# Designing an antibody Fv against a winged helix-turn-helix regulator

The target is a bacterial winged helix-turn-helix transcriptional regulator: MLDRLFGNRTASRVLLYLRRYGEGYPSGIASTFGLGLRSVQLQLEKLEAEGIIASRMKGRTRVFSWNPSWPLLDELKGLLDRAFDYMDPEEIEKHYMQRTRPRRRGKPVDDQR

The starting Fv, with VH and VL each numbered sequentially: VH: EVQLVQSGAEVKKPGASVKVSCKASGYSFTLLSIHWVRQAPGQGLEWMGRIYPSSGTTNYAQKFQGRVTMTRDTSISTAYMELSRLRSDDTAVYYCARGLYDYWGQGTLVTVSS VL: QSVLTQPPSVSEAPRQRVTISCSGSSSLSGKAPIHWYQQLPGKAPKLLIYYNNKRPAGVSDRFSGSKSGTSASLAISGLQSEDEADYYCAAYDSSLDVHVFGGGTKLTVL

In silico complex, binder last:
């Protein structure tokens, strides 16, 4: 279980969300899991402070994504990929099968790269 | 709805190769691994290996190491399994399944005969 | 070579209860959760039970699973002719990074 490895369930869910969807904003992540917005913001801020993720402004919304310069990023992504294979099928269906926004605006995409 | 649709049956001679496809729909193709499992006539299920479509990373059962290649094309949500240097005991139904094994392809019969 | 052992066949009368065993080593079935698959004749396998005792949506509560030590059991109550199938247990062997299927059990409803 990744919750204990990363310290709490919000931390693990933020990481899995970003792995599945490529990017996210705090309220979108919070609503996906029914989590407190402030708890999600705190985890995103911690991950950004460590350089694991980075943010940019998209209009008035701060959007977080992976930092490609973080030296262990591929290893973390591999861990998260394997974690999905052990996830309860009901959780996959409920939280991780939403239609993705494309990495490029204006294109619906089912997959992330 | 989640579906894994495989390519049609094939008849091959010993020494040839076969490449079976598995097209995923109804979920994000890169979310879960794709596994290949075969079943010889009247026999049980035999795991061949797995691919992570996101990275292309593979792991093969030792029995098939050196003969099997698993690949994917994320642009068409399709996984492939290629088995080379076929012999008669490779005659089987070949299945793809996603990493939770909650959805399986319909199976592809590969017959190897002279 | 990791192995999950199942009886080759079991049989029981309609409306009765049957169990199918699945056993392995302490490092396989003693450590890893067991999953169960139903394979109807001519069909692909179907997930029946996952993580020892969980049922996916759409699977009848007549099917239940349990695990104790290195041995797991699939129980089928209220047997129906439609339950005649091959049943496989499976587990992931983390030490070898391979997936293992049991040899399968043919269920006959007499």
């Amino acid at each position: 279980m990744l919750d204990r490895l990363f310290g709490n369930r919000t931390a693990s869910r933020v990481l899995l969300y970003l792995r599945r969807y490529g990017e996210g904003y705090p309220s979108g992540i919070a609503s996906t899991f029914g989590l407190g917005l402030r708890s999600v913001q705190l985890q995103l801020e911690k991950l950004e402070a460590e350089g694991i993720i980075a943010s940019r402004m998209k209009g008035r919304t701060r959007v977080f994504s992976w930092n490609p310069s973080w030296p262990l990023l591929d290893e973390l992504k591999g861990l998260l990929d394997r974690a999905f294979d052990y996830m309860d099928p009901e959780e996959i269906e409920k939280h991780y099968m939403q239609r993705t926004r494309p990495r490029r605006r204006g294109k619906p995409v089912d997959d992330q790269r | 709805e989640v579906q894994l649709v495989q390519s049609g049956a094939e008849v091959k001679k010993p020494g040839a190769s076969v490449k079976v496809s598995c097209k995923a729909s109804g979920y994000s193709f890169t979310l879960l691994s794709i596994h290949w499992v075969r079943q010889a006539p009247g026999q049980g299920l035999e795991w061949m290996g797995r691919i992570y479509p996101s990275s292309g990373t593979t792991n093969y059962a030792q029995k098939f190491q050196g003969r099997v290649t698993m690949t994917r094309d994320t642009s068409i949500s399709t996984a492939y399994m290629e088995l080379s240097r076929l012999r008669s005991d490779d005659t089987a139904v070949y299945y793809c399944a996603r990493g939770l094994y909650d959805y399986w392809g319909q199976g592809t019969l590969v017959t190897v005969s002279s | 070579q990791s192995v999950l052992t199942q009886p080759p066949s079991v049989s029981e009368a309609p409306r009765q209860r049957v169990t199918i065993s699945c056993s392995g080593s302490s490092s396989l079935s003693g450590k890893a959760p067991i999953h169960w698959y139903q394979q109807l004749p001519g069909k692909a396998p179907k997930l029946l039970i996952y993580y020892n005792n969980k049922r996916p949506a759409g699977v009848s509560d007549r099917f239940s699973g349990s695990k104790s030590g290195t041995s797991a059991s699939l129980a089928i109550s209220g047997l129906q002719s439609e339950d005649e199938a091959d049943y496989y247990c499976a587990a992931y062997d983390s030490s070898l990074d391979v997936h293992v299927f049991g040899g399968g059990t043919k269920l006959t409803v007499l």

Nothing here is measured in the laboratory: all structures and effects on binding are computed.

## Design 1: VH position 33

The mutation is S to R at VH position 33, in CDR-H1. The serine hydrogen bonds to target D85 through both its side chain and its backbone.

The change is predicted to weaken binding greatly, so the starting Fv remains the working design. No reliable binding geometry emerges. Arginine complements aspartate in charge, but it is probably too long for a spot where serine already reaches its partner.

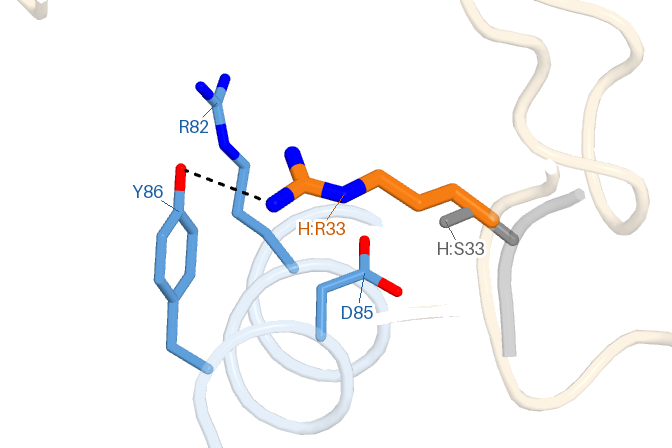
VH S33R near target R82, D85 and Y86, with the old side chain in gray, the new one in orange and target residues in blue. Each close-up shows one of several predicted models, with close polar atoms joined by dashes; the discussion ignores those that don't recur across predictions.

## Design 2: VH position 33

Here the serine that bonds to target D85 takes another mutation, S to N at VH position 33.

Again the prediction is much weaker binding, and serine stays. The Fv cannot be placed on the target with any certainty. Asparagine can donate hydrogen bonds too, so the size and reach of the donor seem to matter.

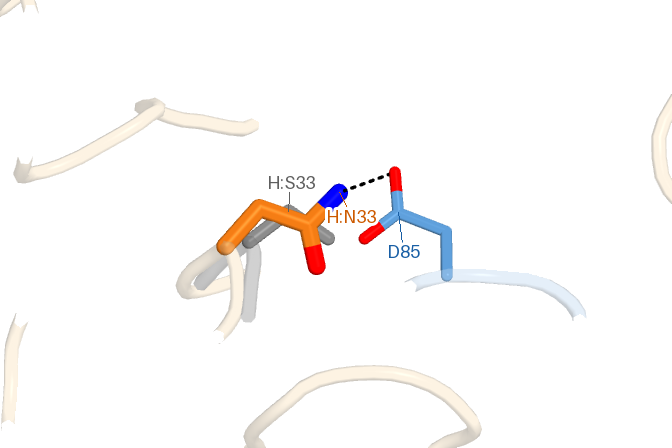
VH S33N beside target D85.

## Design 3: VH position 33

S to Y at VH position 33 puts a phenol in place of the small hydroxyl side chain bonded to target D85.

This is predicted to weaken binding sharply and is dropped. The modelled complex is unreliable. Tyrosine keeps a hydroxyl but holds it beyond a ring, likely too far out to reproduce the serine's bond.

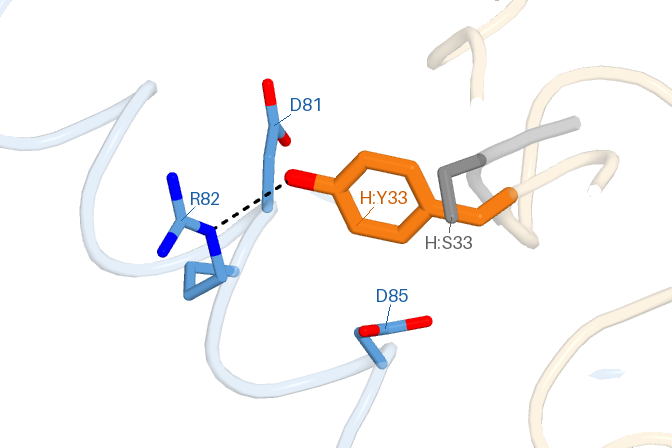
VH S33Y with target D81, R82 and D85.

## Design 4: VH position 50

The mutation is R to Q at VH position 50, in CDR-H2. This arginine lies close to another positive charge, target R82.

Predicted binding is essentially unchanged, and the working design keeps arginine. Glutamine only grazes target D85, while VH Y52 loses its hydrogen bond to that residue. Any relief from charge repulsion may be offset by the lost bond.

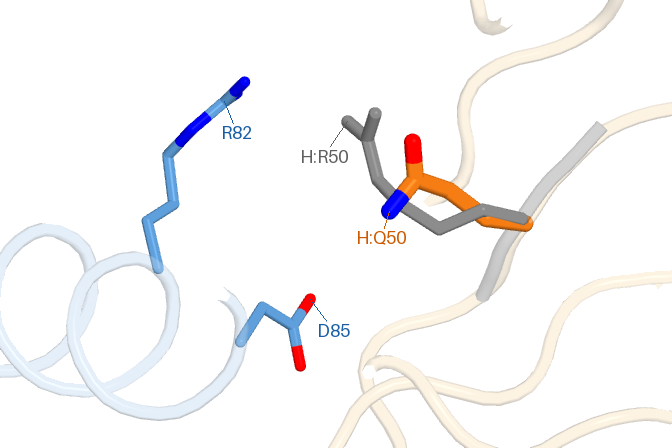
VH R50Q with target R82 and D85.

## Design 5: VH position 31

L to W at VH position 31 replaces a CDR-H1 leucine nestled against target R20, F84, I92 and Y96.

A large weakening of binding is predicted, so leucine is retained. The variant finds no convincing placement. The site is largely hydrophobic, but a rigid indole may not fit where a branched leucine does.

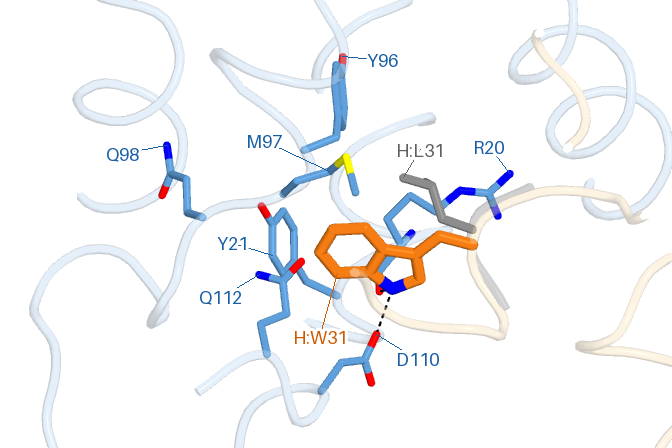
VH L31W with target residues including R20, Y21, Y96 and M97.

## Design 6: VH position 33

S to E at VH position 33 exchanges the hydrogen-bonding partner of target D85 for an acid.

The mutation is predicted to weaken binding severely and is discarded. There is no trustworthy structure to inspect. Repulsion from D85 could contribute, but positive, neutral and negative replacements all fare badly, and each is larger than serine. Limited room is the simplest shared explanation.

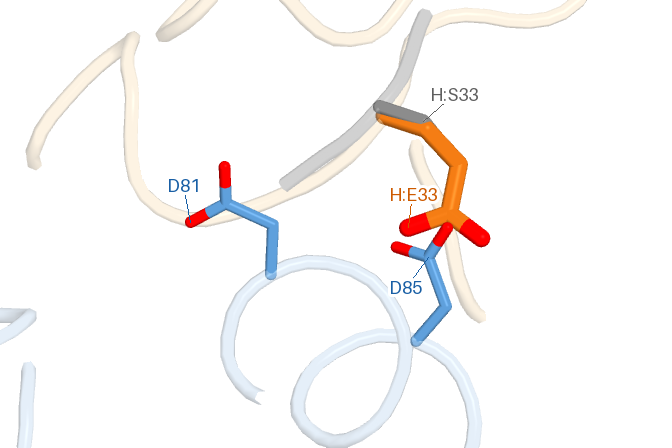
VH S33E laid onto the working design's pose, near target D81 and D85.

## Design 7: VH position 32

The mutation is L to H at VH position 32, where leucine rests against target F84.

Binding is predicted to weaken greatly, and the working design stands. How this variant would sit on the target is uncertain. A polar imidazole is plausibly a poorer neighbour for the phenyl ring here than leucine's hydrocarbon side chain.

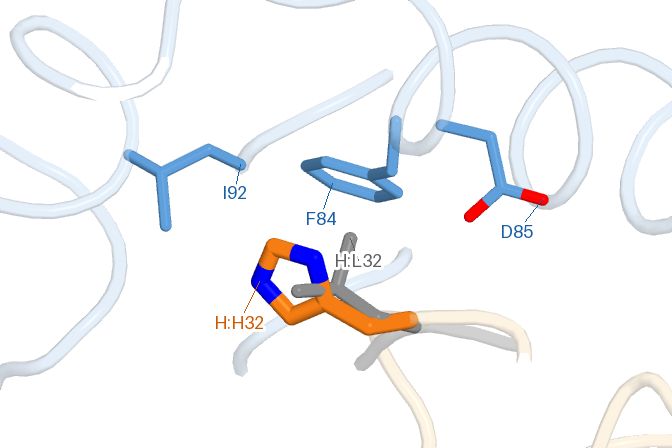
VH L32H laid onto the working design's pose, near target F84, D85 and I92.

## Design 8: VH positions 28 and 99

This design combines S to D at VH position 28 with G to N at VH position 99, in CDR-H3. The serine contacts target R20, and the glycine just brushes target D85.

The pair is predicted to weaken binding, so neither is kept. VH D28 forms a salt bridge with target R20, and VH N99 lightly contacts target F84, D85 and I92. The Fv shifts, bringing VH Y52 against target D85 but costing VH L31 its contact with target I92. VL Y50 and Y51 also lose packing against target D88 and Y86, respectively. These losses may outweigh the salt bridge, though neither mutation can be blamed alone.

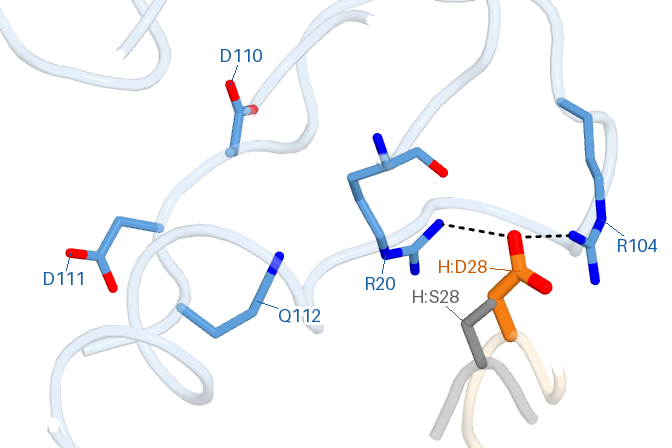
VH S28D with target residues including R20, R104 and D110.

## Design 9: VH position 29 and VL position 51

The mutations are F to L at VH position 29 and Y to V at VL position 51. The phenylalanine has no lasting target contact, whereas the CDR-L2 tyrosine lies against target Y86 and hydrogen bonds to its backbone.

Predicted binding stays about level, and neither mutation is adopted. Neither new residue engages the target, and VH S28 loses contact with target R20. The tyrosine may be dispensable, unless the other mutation compensates for its loss.

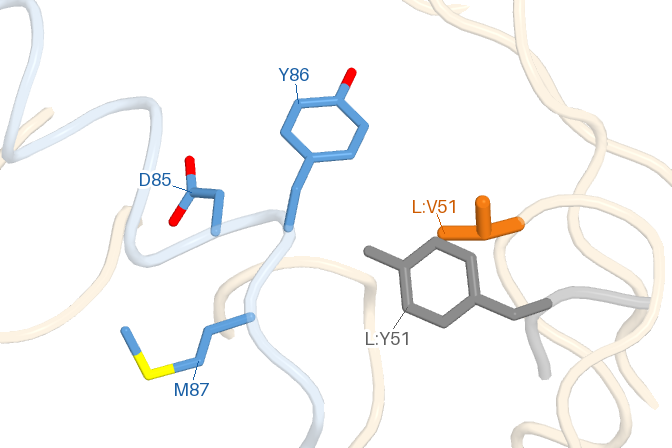
VL Y51V with target D85, Y86 and M87.

## Design 10: VH position 30

T to D at VH position 30 alters a CDR-H1 residue with no consistent target contact.

The change is predicted to weaken binding, and threonine stays. Aspartate makes no consistent contact either, so the contacts leave this result unexplained.

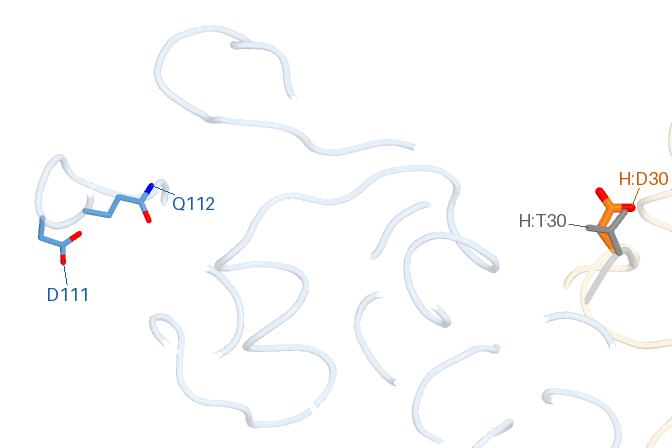
VH T30D with target D111 and Q112.

## Design 11: VH position 52

The mutation is Y to H at VH position 52, in CDR-H2. The tyrosine leans on target D81 and R82 and hydrogen bonds to target D85.

This is predicted to strengthen binding, and the variant becomes the working design. Histidine retains only the contact with D81. Elsewhere, VH D102 now meets target P89, and VL Y51 stops packing against target Y86. The smaller ring may let the Fv settle more comfortably, although the contacts alone do not account for the gain.

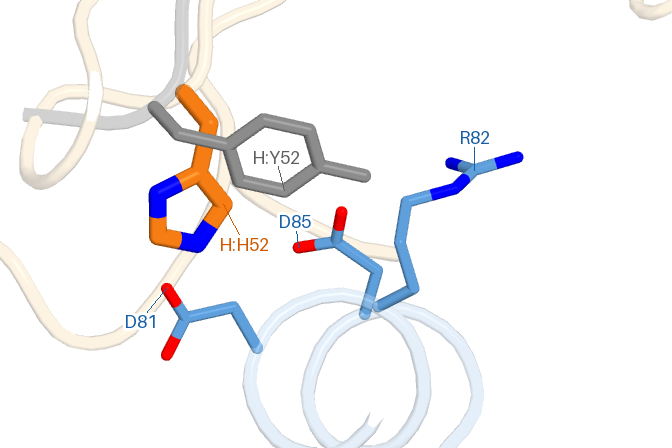
VH Y52H with target D81, R82 and D85.

## Design 12: VH positions 28 and 98

S to E at VH position 28 comes with R to L at VH position 98. In the working design, the serine only skims target R20, and the arginine skims target I92 and M97.

Together they are predicted to strengthen binding, and both join H52 in the working design. VH E28 rests against target R20, without a modelled salt bridge, and VH L98 has no regular target contact. As the Fv shifts, VH L31 gains target Y96 and VH L32 gains target I92, while VH D102 leaves target P89. Closer hydrophobic packing may explain the gain, but the credit belongs to the pair.

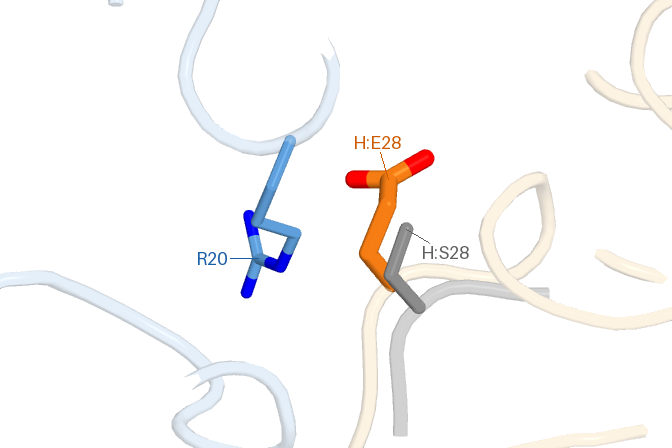
VH S28E beside target R20.

## Design 13: VH position 32

L to N at VH position 32 replaces a leucine that now contacts both target F84 and I92.

Much weaker binding is predicted, so leucine remains. Asparagine hydrogen bonds to the F84 backbone, and VH S54 gains a bond to target D81. However, the leucine's packing is gone, and VH L31 loses target I92. The polar bonds apparently cannot repay the lost hydrophobic contact.

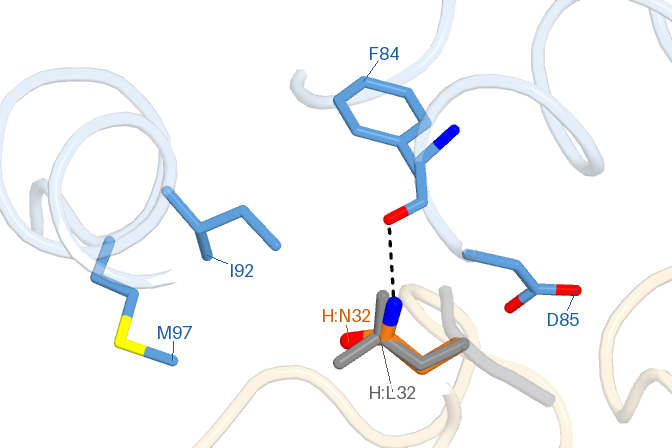
VH L32N with target F84, D85, I92 and M97.

## Design 14: VL position 33

The mutation is P to E at VL position 33, in CDR-L1. The proline makes no persistent contact with the target.

It is predicted to strengthen binding and enters the working design. Glutamate also stays clear of the target, so direct contacts offer no explanation. An effect on loop shape or longer-range electrostatics is possible.

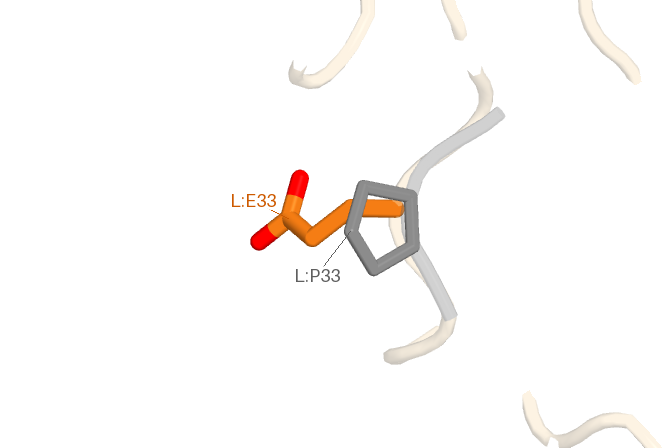
VL P33E, with no target residue close enough to be drawn.

## Design 15: VH position 33 and VL position 92

This design pairs S to Y at VH position 33 with Y to D at VL position 92. The serine bonds to target D85, while the CDR-L3 tyrosine bonds to target R82 and lies against target Y86.

The combination is predicted to weaken binding greatly and is set aside. No dependable arrangement of the complex emerges. The VH mutation alone has a similar effect in design 3 and could suffice here, so we learn little about VL position 92.

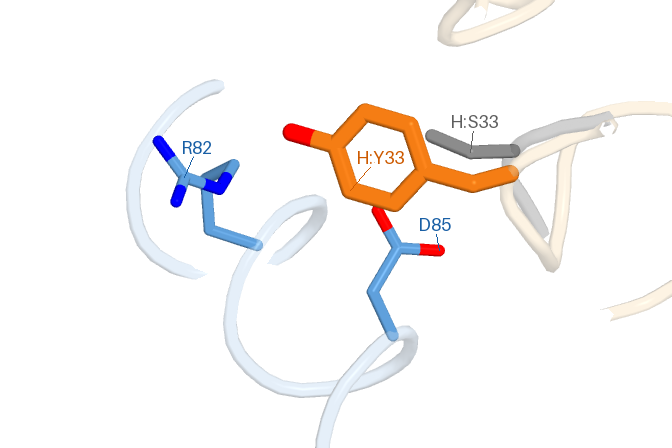
VH S33Y laid onto the working design's pose, near target R82 and D85.

## Design 16: VL positions 50 and 97

The mutations are Y to F at VL position 50 and D to L at VL position 97. The framework tyrosine hydrogen bonds to target D88 and covers D88 and P89. The CDR-L3 aspartate forms a salt bridge with target R82.

Binding is predicted to weaken, and the working design is unchanged. Phenylalanine preserves the packing but lacks the hydroxyl for the bond, and leucine does not engage the target. VL Y92 also loses its hold on target R82 and Y86, though VH V2 gains target M97. The lost polar contacts probably matter, but the two mutations' shares cannot be separated.

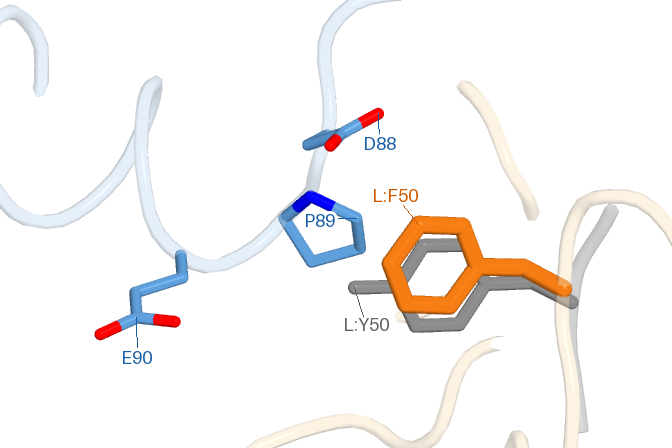
VL Y50F with target D88, P89 and E90.

## Design 17: VH position 32

L to R at VH position 32 puts a charged side chain in place of the leucine against target F84.

This is predicted to weaken binding drastically, and leucine is kept. Arginine reaches target F84 and I92, but VH Y101 loses its packing on target P89 and I92. Like histidine and asparagine, arginine brings a polar group to a hydrophobic patch, the likely common problem.

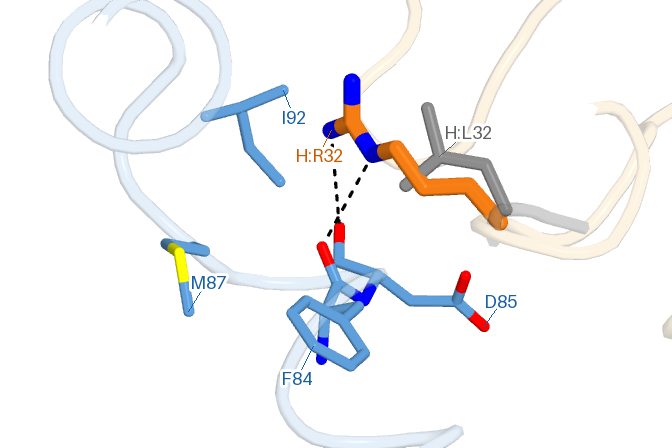
VH L32R with target F84, D85, M87 and I92.

## The final Fv and what the target wants

The best Fv is design 14, carrying VH S28E, Y52H and R98L together with VL P33E. It is predicted to bind far more strongly than the starting Fv, and its interface is modelled with confidence.

Its sequence is: VH: EVQLVQSGAEVKKPGASVKVSCKASGYEFTLLSIHWVRQAPGQGLEWMGRIHPSSGTTNYAQKFQGRVTMTRDTSISTAYMELSRLRSDDTAVYYCALGLYDYWGQGTLVTVSS VL: QSVLTQPPSVSEAPRQRVTISCSGSSSLSGKAEIHWYQQLPGKAPKLLIYYNNKRPAGVSDRFSGSKSGTSASLAISGLQSEDEADYYCAAYDSSLDVHVFGGGTKLTVL

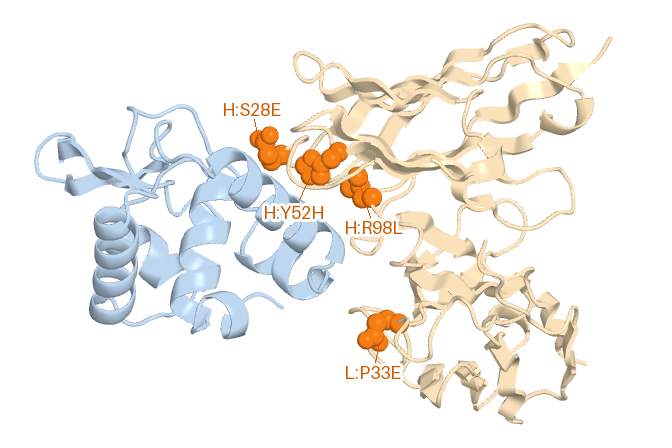
The whole final complex, with the target in pale blue, the Fv in pale orange and the side chains that differ from the start as orange spheres.

The predictions favor a core of small serine at VH position 33, bonded to target D85, and leucines at VH positions 31 and 32, against the hydrophobic patch of target F84 and I92. VH Y101 extends this packing over target P89, I92, E93 and M97 and hydrogen bonds to E93, though its position is never varied.

Around the core, they favor histidine over tyrosine at VH position 52, beside target D81. They also favor VH E28 near target R20, supported only as a pair with VH L98, and VL E33, which appears to act indirectly. The modelled VL interface relies on polar partners: Y50 and K54 for target D88, and Y92 and D97 for target R82. None of these four is tested alone.

The predictions argue against enlarging VH position 33, placing tryptophan at VH position 31, making VH position 32 polar or charged, putting aspartate at VH position 30, and removing the polar groups at VL positions 50 and 97 together. At this site, they favor preserving the close fit of CDR-H1 over adding a salt bridge or hydrogen bond at its expense.